# Fitting an antibody to the BAG domain of Arabidopsis BAG8

An aspartate sits on a helix near the end of the target, with a histidine and a threonine from the starting antibody both hydrogen-bonded to it. That target is the BAG domain of chloroplastic BAG family molecular chaperone regulator 8 from Arabidopsis thaliana. The binder is an antibody Fv, a pair of heavy-chain and light-chain variable domains.

Target sequence: VHRSISFRQLKELAMIKASFLSLKSSVSGKLIFPFKVVSRKATDLLLQLDSIQGRIDPMIRSSKRSLSRDLVRFVQYVDDCV

Starting antibody: VH: QVQLQESGPGLVKPSETLSLTCTVSGFITNYDRLHWVRQAPGKGLEWLGVIYGTEATYYNTPFTSRLTISVDTSKNQFSLKLSSVTAADTAVYYCARKPLGEPLHWGQGTLVTVSS VL: EIVLTQSPDFQSVTPKEKVTITCRASQSVVTLLHWYQQKPDQSPKLLIKHTSQLLSGIPSRFSGSGSGTDFTLTINSLEAEDAATYYCQQTRGDVRTFGQGTKLEIK

This is the structural model for those sequences.
Amino acid sequence: VHRSISFRQLKELAMIKASFLSLKSSVSGKLIFPFKVVSRKATDLLLQLDSIQGRIDPMIRSSKRSLSRDLVRFVQYVDDCV
Amino acid sequence: QVQLQESGPGLVKPSETLSLTCTVSGFITNYDRLHWVRQAPGKGLEWLGVIYGTEATYYNTPFTSRLTISVDTSKNQFSLKLSSVTAADTAVYYCARKPLGEPLHWGQGTLVTVSS
Amino acid sequence: EIVLTQSPDFQSVTPKEKVTITCRASQSVVTLLHWYQQKPDQSPKLLIKHTSQLLSGIPSRFSGSGSGTDFTLTINSLEAEDAATYYCQQTRGDVRTFGQGTKLEIK
């Protein structure tokens, strides 16, 4: 059960990270982009990341913390543009 | 120097349209976020709406049928029209602007009284 | 629509004391929560953006914290000039909303 939860958490983190990098790439080097759409997608990803709670595997904890920091910075960056 | 200034009639009759203009001391660009916020006497701040450039507007829910925000880039102005006003619309009205890459700036506010 | 509820509505405070004002959101705003100060007959002034980022020129006695639905504005050592009404604001939603305000007075 614990191992099954850890694999699920790892898969969720990987999917969130892939979606974040894709979103970040879509606005890279652009002065103008669909600000409200990007903001909505970025905040949804952060909410998905935050929903990974309860017993967090130590091997996953560092990855979640790092992704959270990067995603928060991106969310705030986009909100400054809106 | 004042960067934003609200102007318009200080008195509006019930059922008529409240119309205000905000003059910006620089260029309005398609990247600006242009807001209107109001504050009834003795009450809190109430966000009315925003226009992003000349295209997208978002209005606070109670105002969707009565509120229009528009921009005139040739005059560096943006405007508020609120139709069918009542005494409940008496407030100080503020305009506010967030240019791309710059801090948000507020106007000084103008009192509009709705009275017969 | 995201409703912001502040606590307390009013507080009378002695200079040099620590003041805490809270803001609770009806749904998560992640970190997109900002704090404004408004003195009588003045326009609102942005103090803190994105939960904890102090704007240039704002005294360091002001700080913000929180995430999701629960947020706090702290004034570490109250000065007389801090007597004002404080509002939280969220920008996550398309419809931006303010809290009802917290009025601080000096004893």
């Amino acid at each position: 059960v614990h191992r099954s939860i850890s694999f699920r958490q790892l898969k969720e983190l990987a999917m969130i990270k892939a979606s974040f990098l894709s979103l970040k790439s879509s606005v890279s080097g652009k002065l103008i982009f669909p600000f409200k759409v990007v903001s909505r997608k970025a905040t949804d990803l952060l909410l998905q990341l935050d929903s990974i709670q309860g017993r967090i595997d130590p091997m996953i904890r560092s990855s979640k913390r790092s992704l959270s920091r990067d995603l928060v910075r991106f969310v705030q960056y986009v909100d400054d543009c809106v | 120097q004042v960067q934003l200034q609200e102007s318009g009639p200080g008195l509006v009759k019930p059922s008529e349209t409240l119309s205000l203009t905000c003059t910006v001391s620089g260029f309005i660009t398609n990247y600006d976020r242009l807001h209107w916020v109001r504050q009834a006497p003795g009450k809190g701040l109430e966000w009315l709406g925003v226009i992003y450039g000349t295209e997208a507007t978002y209005y606070n829910t109670p105002f969707t049928s009565r509120l229009t925000i528009s921009v005139d880039t040739s005059k560096n102005q943006f405007s508020l029209k609120l139709s069918s006003v009542t005494a409940a619309d008496t407030a100080v009205y503020y305009c506010a602007r967030k240019p791309l890459g710059e801090p948000l700036h507020w106007g000084q506010g103008t009192l509009v009284t709705v009275s017969s | 629509e995201i409703v912001l509820t502040q606590s307390p509505d009013f507080q009378s405070v002695t200079p040099k004391e620590k003041v805490t004002i809270t803001c609770r959101a009806s749904q998560s705003v992640v970190t997109l929560l900002h704090w404004y100060q408004q003195k009588p007959d003045q326009s609102p002034k942005l103090l803190i953006k994105h939960t904890s980022q102090l704007l240039s020129g704002i005294p360091s006695r002001f700080s913000g914290s929180g995430s999701g639905t629960d947020f706090t504005l702290t004034i570490n050592s109250l000065e007389a000039e801090d007597a004002a009404t404080y509002y939280c604001q969220q920008t996550r939603g398309d419809v931006r909303t303010f809290g009802q305000g917290t009025k601080l007075e000096i004893k």

Residues are numbered sequentially along each chain, without an antibody numbering scheme, which makes that aspartate Asp79. The light chain meets it along with the target's Gln76 and Asp80, while the heavy chain covers the target's Cys81 and Val82 and reaches a loop at Ile32.

Every structure and outcome here is a computational prediction, untested by experiment. Each mutant is built on the running best and compared with it.

## 1. Light-chain Arg92Lys

Light-chain Arg92Lys is predicted to bind worse. The arginine, in CDR-L3, forms a salt bridge with the target's Asp44. Lysine keeps the charge but is shorter and offers fewer hydrogen bonds, so it may bridge that gap less well. The mutant's placement is too uncertain to confirm this, and arginine stays.

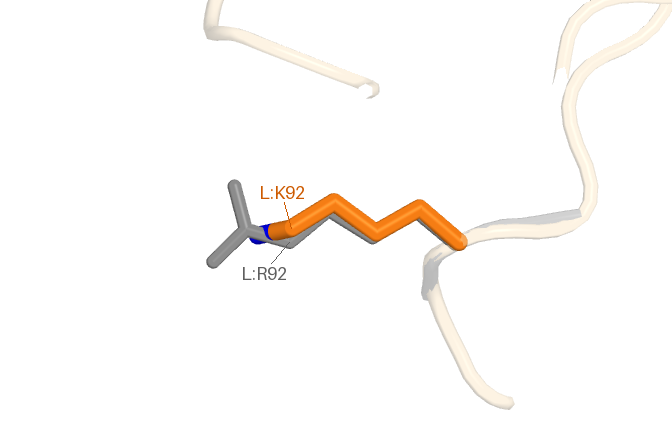
Light-chain Arg92Lys, with the old binder overlaid on the new pose, the old side chain gray and the new one orange; target residues, blue in close-ups, are too distant to appear here. The close-ups each come from a single predicted structure, whose polar contacts are dashed; some don't hold up in repeat predictions, and the text doesn't count them.

## 2. Light-chain Lys49Tyr

The modelled interface deteriorates with light-chain Lys49Tyr. Although it belongs to the framework, this lysine makes a salt bridge with the target's Asp80. A neutral tyrosine cannot supply that pairing, which is a plausible cause, though the mutant has no dependable binding mode to inspect. The change is dropped.

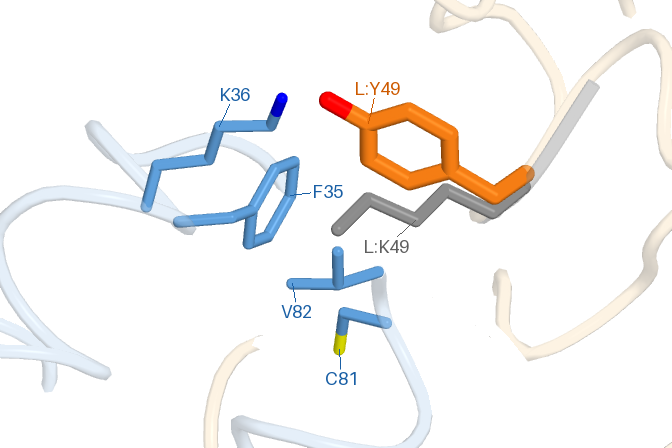
Light-chain Lys49Tyr, overlaid in the new pose beside the target's Phe35, Lys36, Cys81 and Val82.

## 3. Light-chain His50Ser

Light-chain His50Ser is predicted to be severely damaging. The CDR-L2 histidine does double duty, resting against the target's Gln76 and hydrogen-bonding to its Asp79. Serine is polar too, but probably too short for either job. The antibody can no longer be placed reliably, and histidine is kept.

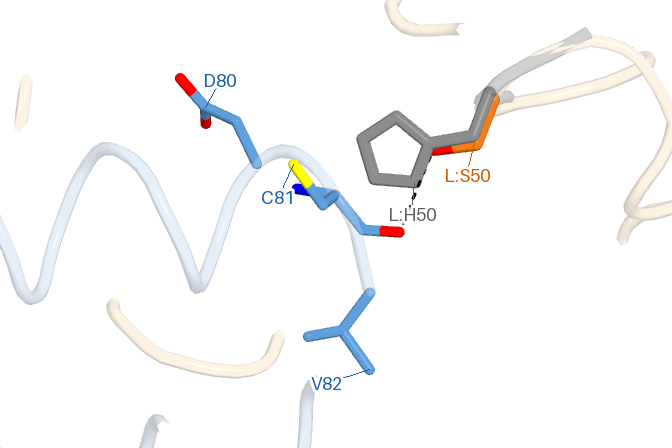
An overlay of light-chain His50Ser in the new pose, with the target's Asp80, Cys81 and Val82.

## 4. Light-chain Leu32Asn

With light-chain Leu32Asn, the antibody is predicted to bind worse. The leucine in CDR-L1 lies against the target's Val75 and Asp79. Asparagine is roughly similar in shape, but its polar amide is likely a poorer neighbour for a nonpolar valine. Its own contacts are uncertain, and leucine remains.

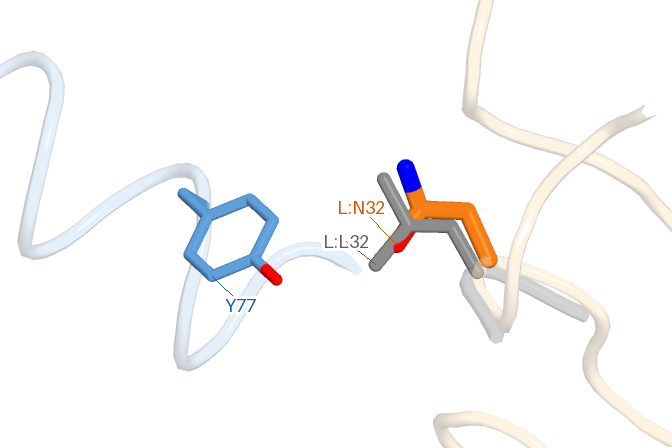
Light-chain Leu32Asn, superimposed in the new pose near the target's Tyr77.

## 5. Light-chain Thr91His

Light-chain Thr91His is predicted to be tolerated, leaving the design about level. In CDR-L3, histidine preserves threonine's hydrogen bond to the target's Asp79 and adds packing against Asp79 and Val82.

The heavy chain adjusts as well. Its Tyr52 gains a hydrogen bond to the target's Lys36, its Gly101 forms a backbone-to-backbone hydrogen bond with the target's Asp80, and its Lys98 shifts its packing from that aspartate to the target's Val82. The added contacts bring no net benefit, so the starting design remains the running best.

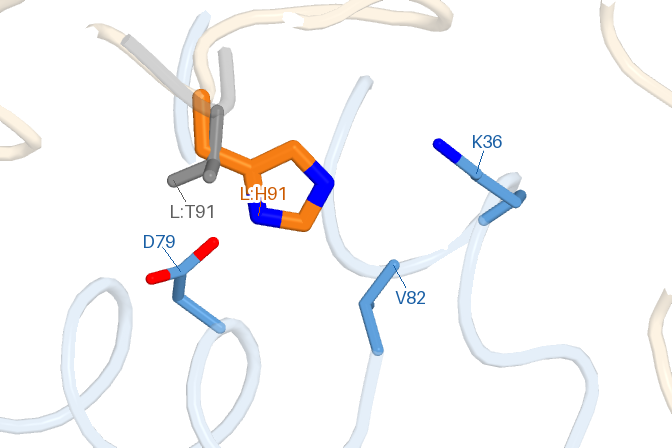
Light-chain Thr91His with the target's Lys36, Asp79 and Val82.

## 6. Light-chain His50Ala

The modelled interface deteriorates sharply with light-chain His50Ala, and no trustworthy arrangement of the complex emerges. A methyl group cannot hydrogen-bond to the target's Asp79 and offers little surface to its Gln76. Together with the serine result, this suggests that histidine's size and reach matter here. The change is discarded.

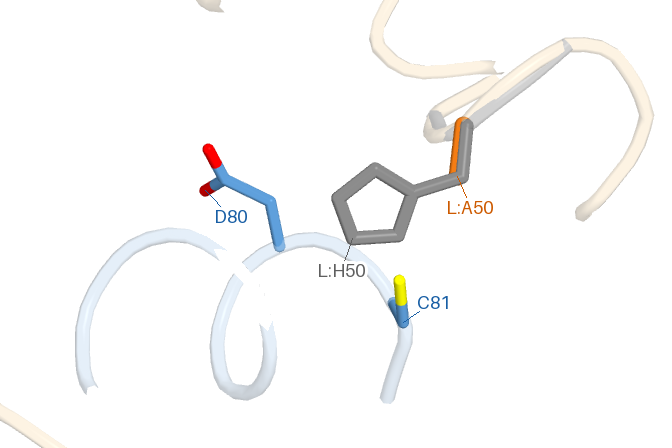
Light-chain His50Ala, overlaid in the new pose with the target's Asp80 and Cys81.

## 7. Heavy-chain Tyr52Phe

Heavy-chain Tyr52Phe is predicted to bind far worse. The CDR-H2 tyrosine leans on the target's Lys36 and Val82, whereas the mutant's position on the target is unresolved. Only a hydroxyl is removed, and it makes no hydrogen bond to the target in the starting model, so the contacts do not explain the loss. The running best is unchanged.

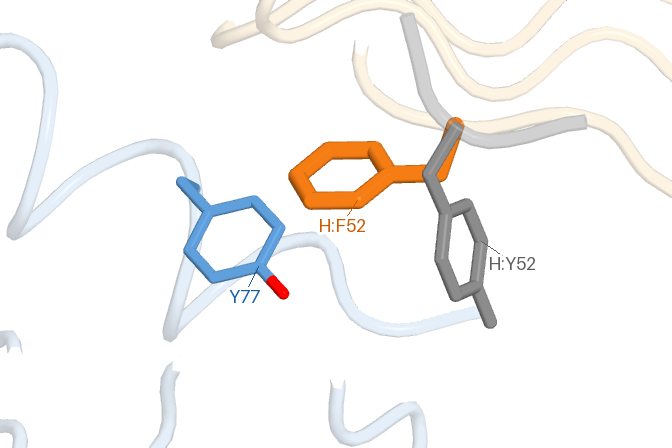
An overlay of heavy-chain Tyr52Phe in the new pose, with the target's Tyr77.

## 8. Light-chain Asp94Glu

Light-chain Asp94Glu is predicted to be damaging. The CDR-L3 aspartate forms salt bridges with the target's Lys36 and Arg40, while glutamate only grazes Lys36. Since the charge is the same, the extra methylene probably moves the carboxylate out of position. Aspartate is retained.

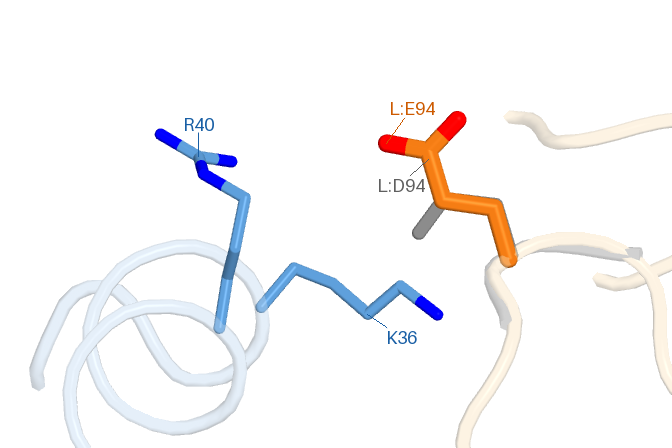
Light-chain Asp94Glu beside the target's Lys36 and Arg40.

## 9. Heavy-chain Tyr31Val

The modelled interface improves with heavy-chain Tyr31Val. Tyrosine at this CDR-H1 position touches the target's Ile32, and valine nestles against both Leu31 and Ile32. A side chain without the bulky ring may fit more easily beside this nonpolar loop.

Elsewhere, heavy-chain Lys98 gains contact with the target's Val82, and heavy-chain Tyr52 loses its packing against the target's Lys36. This mutant becomes the running best.

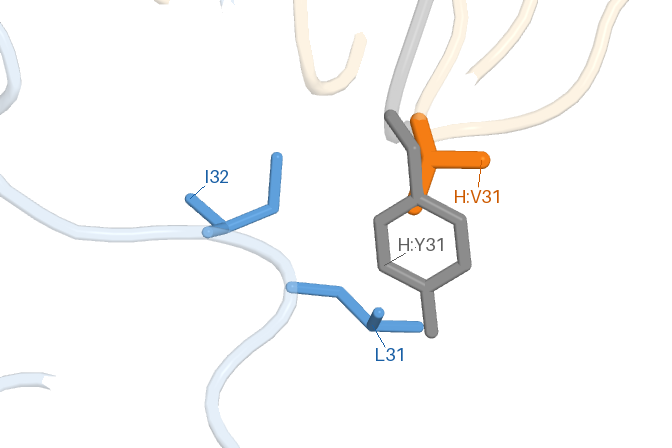
Heavy-chain Tyr31Val, superimposed in the new pose with the target's Leu31 and Ile32.

## 10. Light-chain Leu32Tyr

With light-chain Leu32Tyr, the antibody is predicted to bind much worse. In the running best, leucine sits against the target's Val75, Gln76 and Asp79. Tyrosine may be too large for that space, although the new complex is too uncertain to show a clash. Given the asparagine result, both size and nonpolar character seem to count, and leucine stays.

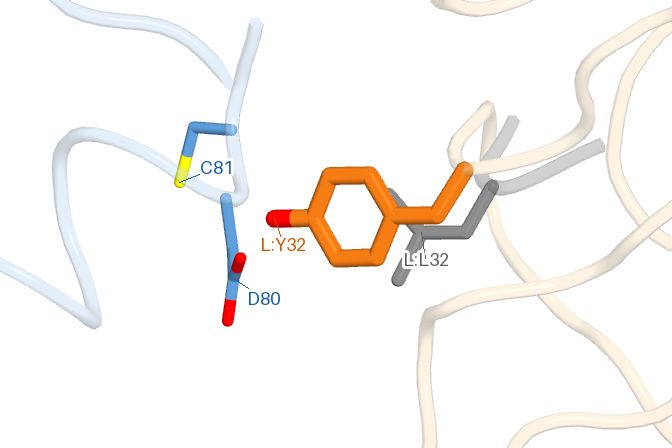
Light-chain Leu32Tyr, overlaid in the new pose near the target's Asp80 and Cys81.

## 11. Light-chain Thr91His, with heavy-chain Val31 in place

On this background, light-chain Thr91His is predicted to be damaging. Histidine again keeps the hydrogen bond to the target's Asp79 and reaches its Val82, and heavy-chain Gly101 again bonds to the target's Asp80 backbone.

This time the light chain gives up other contacts: its Val30 leaves the target's Leu46, its Arg92 leaves the target's Thr43, and its Asp94 loses the salt bridge to the target's Arg40. Those losses may explain why a previously neutral change now has a cost. Threonine is kept.

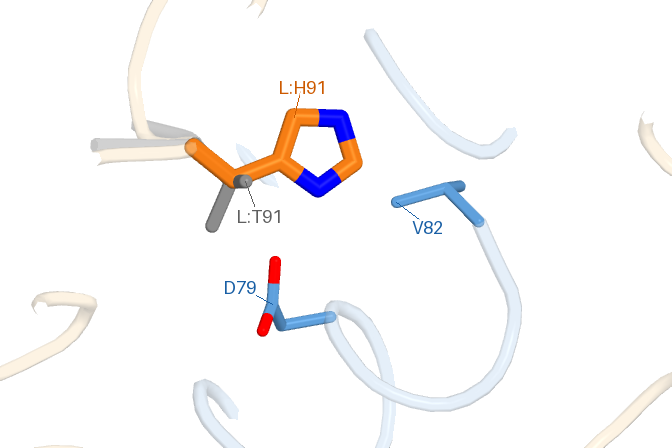
Light-chain Thr91His with the target's Asp79 and Val82.

## 12. Heavy-chain Val31Lys

Heavy-chain Val31Lys is predicted to be advantageous. Valine contacts the target's Leu31 and Ile32, while lysine keeps only Leu31. The hydrocarbon stem of a lysine can lie along a leucine with its charge left in water, but the contacts alone do not account for the gain. Lysine is carried forward in the new running best.

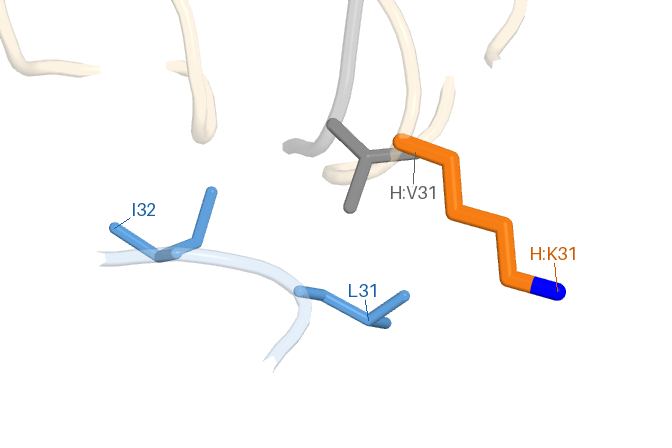
Heavy-chain Val31Lys beside the target's Leu31 and Ile32.

## 13. Heavy-chain Arg33Ala

The modelled interface holds about steady with heavy-chain Arg33Ala. The CDR-H1 arginine hydrogen-bonds to the target's backbone at Leu31 and Cys81 and rests against its Phe35 and Val82. Alanine retains just the Val82 contact.

Meanwhile, heavy-chain Tyr52 picks up the target's Val82, and light-chain Arg92 comes close to the target's Arg40, a like charge. The arginine at heavy-chain position 33 seems less important than its contacts suggest, but with nothing gained by removing it, it stays.

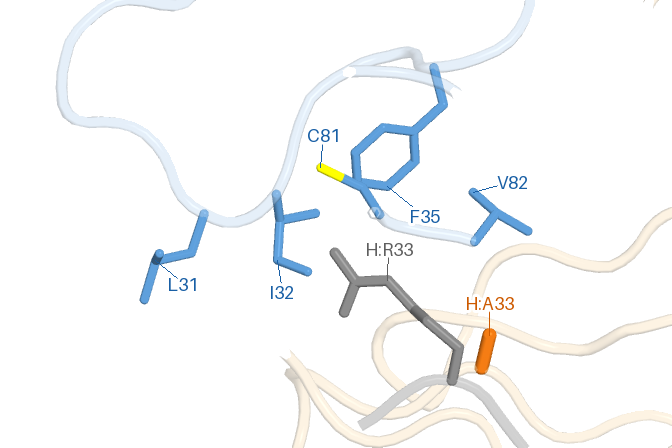
Heavy-chain Arg33Ala among the target's Leu31, Ile32, Phe35, Cys81 and Val82.

## 14. Heavy-chain Tyr52Val

Heavy-chain Tyr52Val is predicted to bind better. In the running best, the tyrosine lies against the target's Ile32 and Phe35. Valine keeps the Phe35 contact, and heavy-chain Glu55 takes over at Ile32. Heavy-chain Arg33 moves its packing from the target's Phe35 to Cys81, and heavy-chain Tyr58 leaves the target's Lys36.

Light-chain Arg96 also gains a salt bridge to the target's Asp79. The smaller side chain may let the whole antibody settle differently, which phenylalanine's ring might not allow, although that mutant has a different background. Valine is kept.

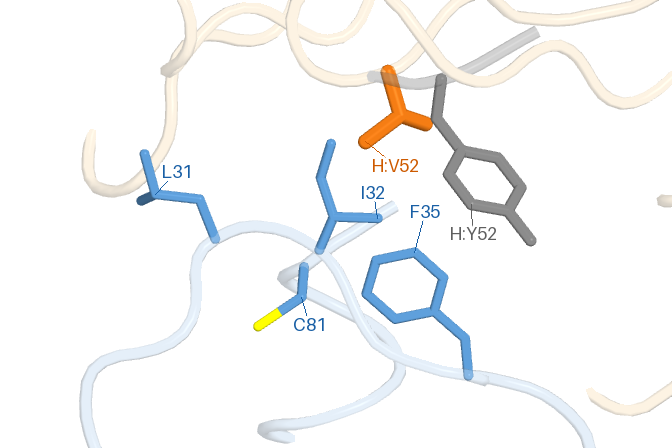
Heavy-chain Tyr52Val with the target's Leu31, Ile32, Phe35 and Cys81.

## The resulting design

The best design overall carries heavy-chain Tyr31Lys/Tyr52Val and an unchanged light chain. It is predicted to bind far better than the start, and its interface is modelled with confidence.

Final antibody: VH: QVQLQESGPGLVKPSETLSLTCTVSGFITNKDRLHWVRQAPGKGLEWLGVIVGTEATYYNTPFTSRLTISVDTSKNQFSLKLSSVTAADTAVYYCARKPLGEPLHWGQGTLVTVSS VL: EIVLTQSPDFQSVTPKEKVTITCRASQSVVTLLHWYQQKPDQSPKLLIKHTSQLLSGIPSRFSGSGSGTDFTLTINSLEAEDAATYYCQQTRGDVRTFGQGTKLEIK

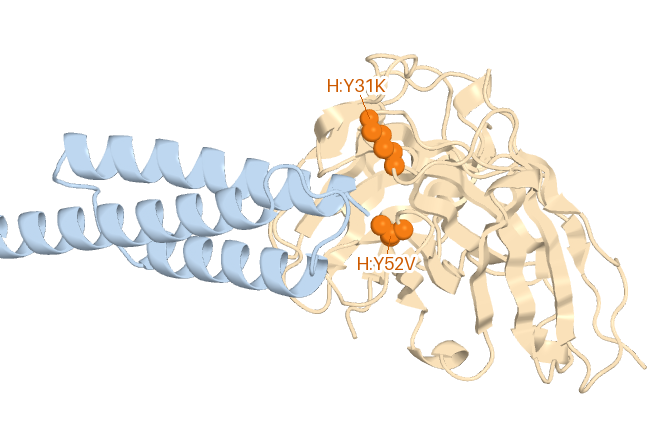
The whole final complex, with the target pale blue, the binder pale orange and the heavy-chain Tyr31Lys/Tyr52Val side chains as orange spheres.

## What this target wants from a binder

The predictions favor a closely matched polar surface around the target's Gln76, Asp79 and Asp80. On the light chain, that means a hydrogen-bonding ring at His50, a positive charge at Lys49 and a medium-sized nonpolar side chain at Leu32. Light-chain Thr91 and Arg96 also engage the target's Asp79. Further hydrogen bonds run from light-chain Thr31 and Gln53 to the target's Gln76, and from heavy-chain Lys98 to the target's Asp80 backbone, though no mutant tests these.

Near the target's Leu31, Ile32 and Phe35, the predictions favor non-aromatic side chains at heavy-chain positions 31 and 52. Valine suits position 52. Lysine does best of those tried at 31, although it has no clear target contact in the final model.

The changes to avoid are shrinking light-chain His50, making light-chain Leu32 polar or bulky, and trading light-chain Lys49 for a neutral ring. Histidine at light-chain position 91 is neutral at best. Preserving charge is no guarantee either: the predictions prefer arginine to lysine at light-chain position 92 and aspartate to glutamate at 94, even though their starting salt bridges are absent from the final model.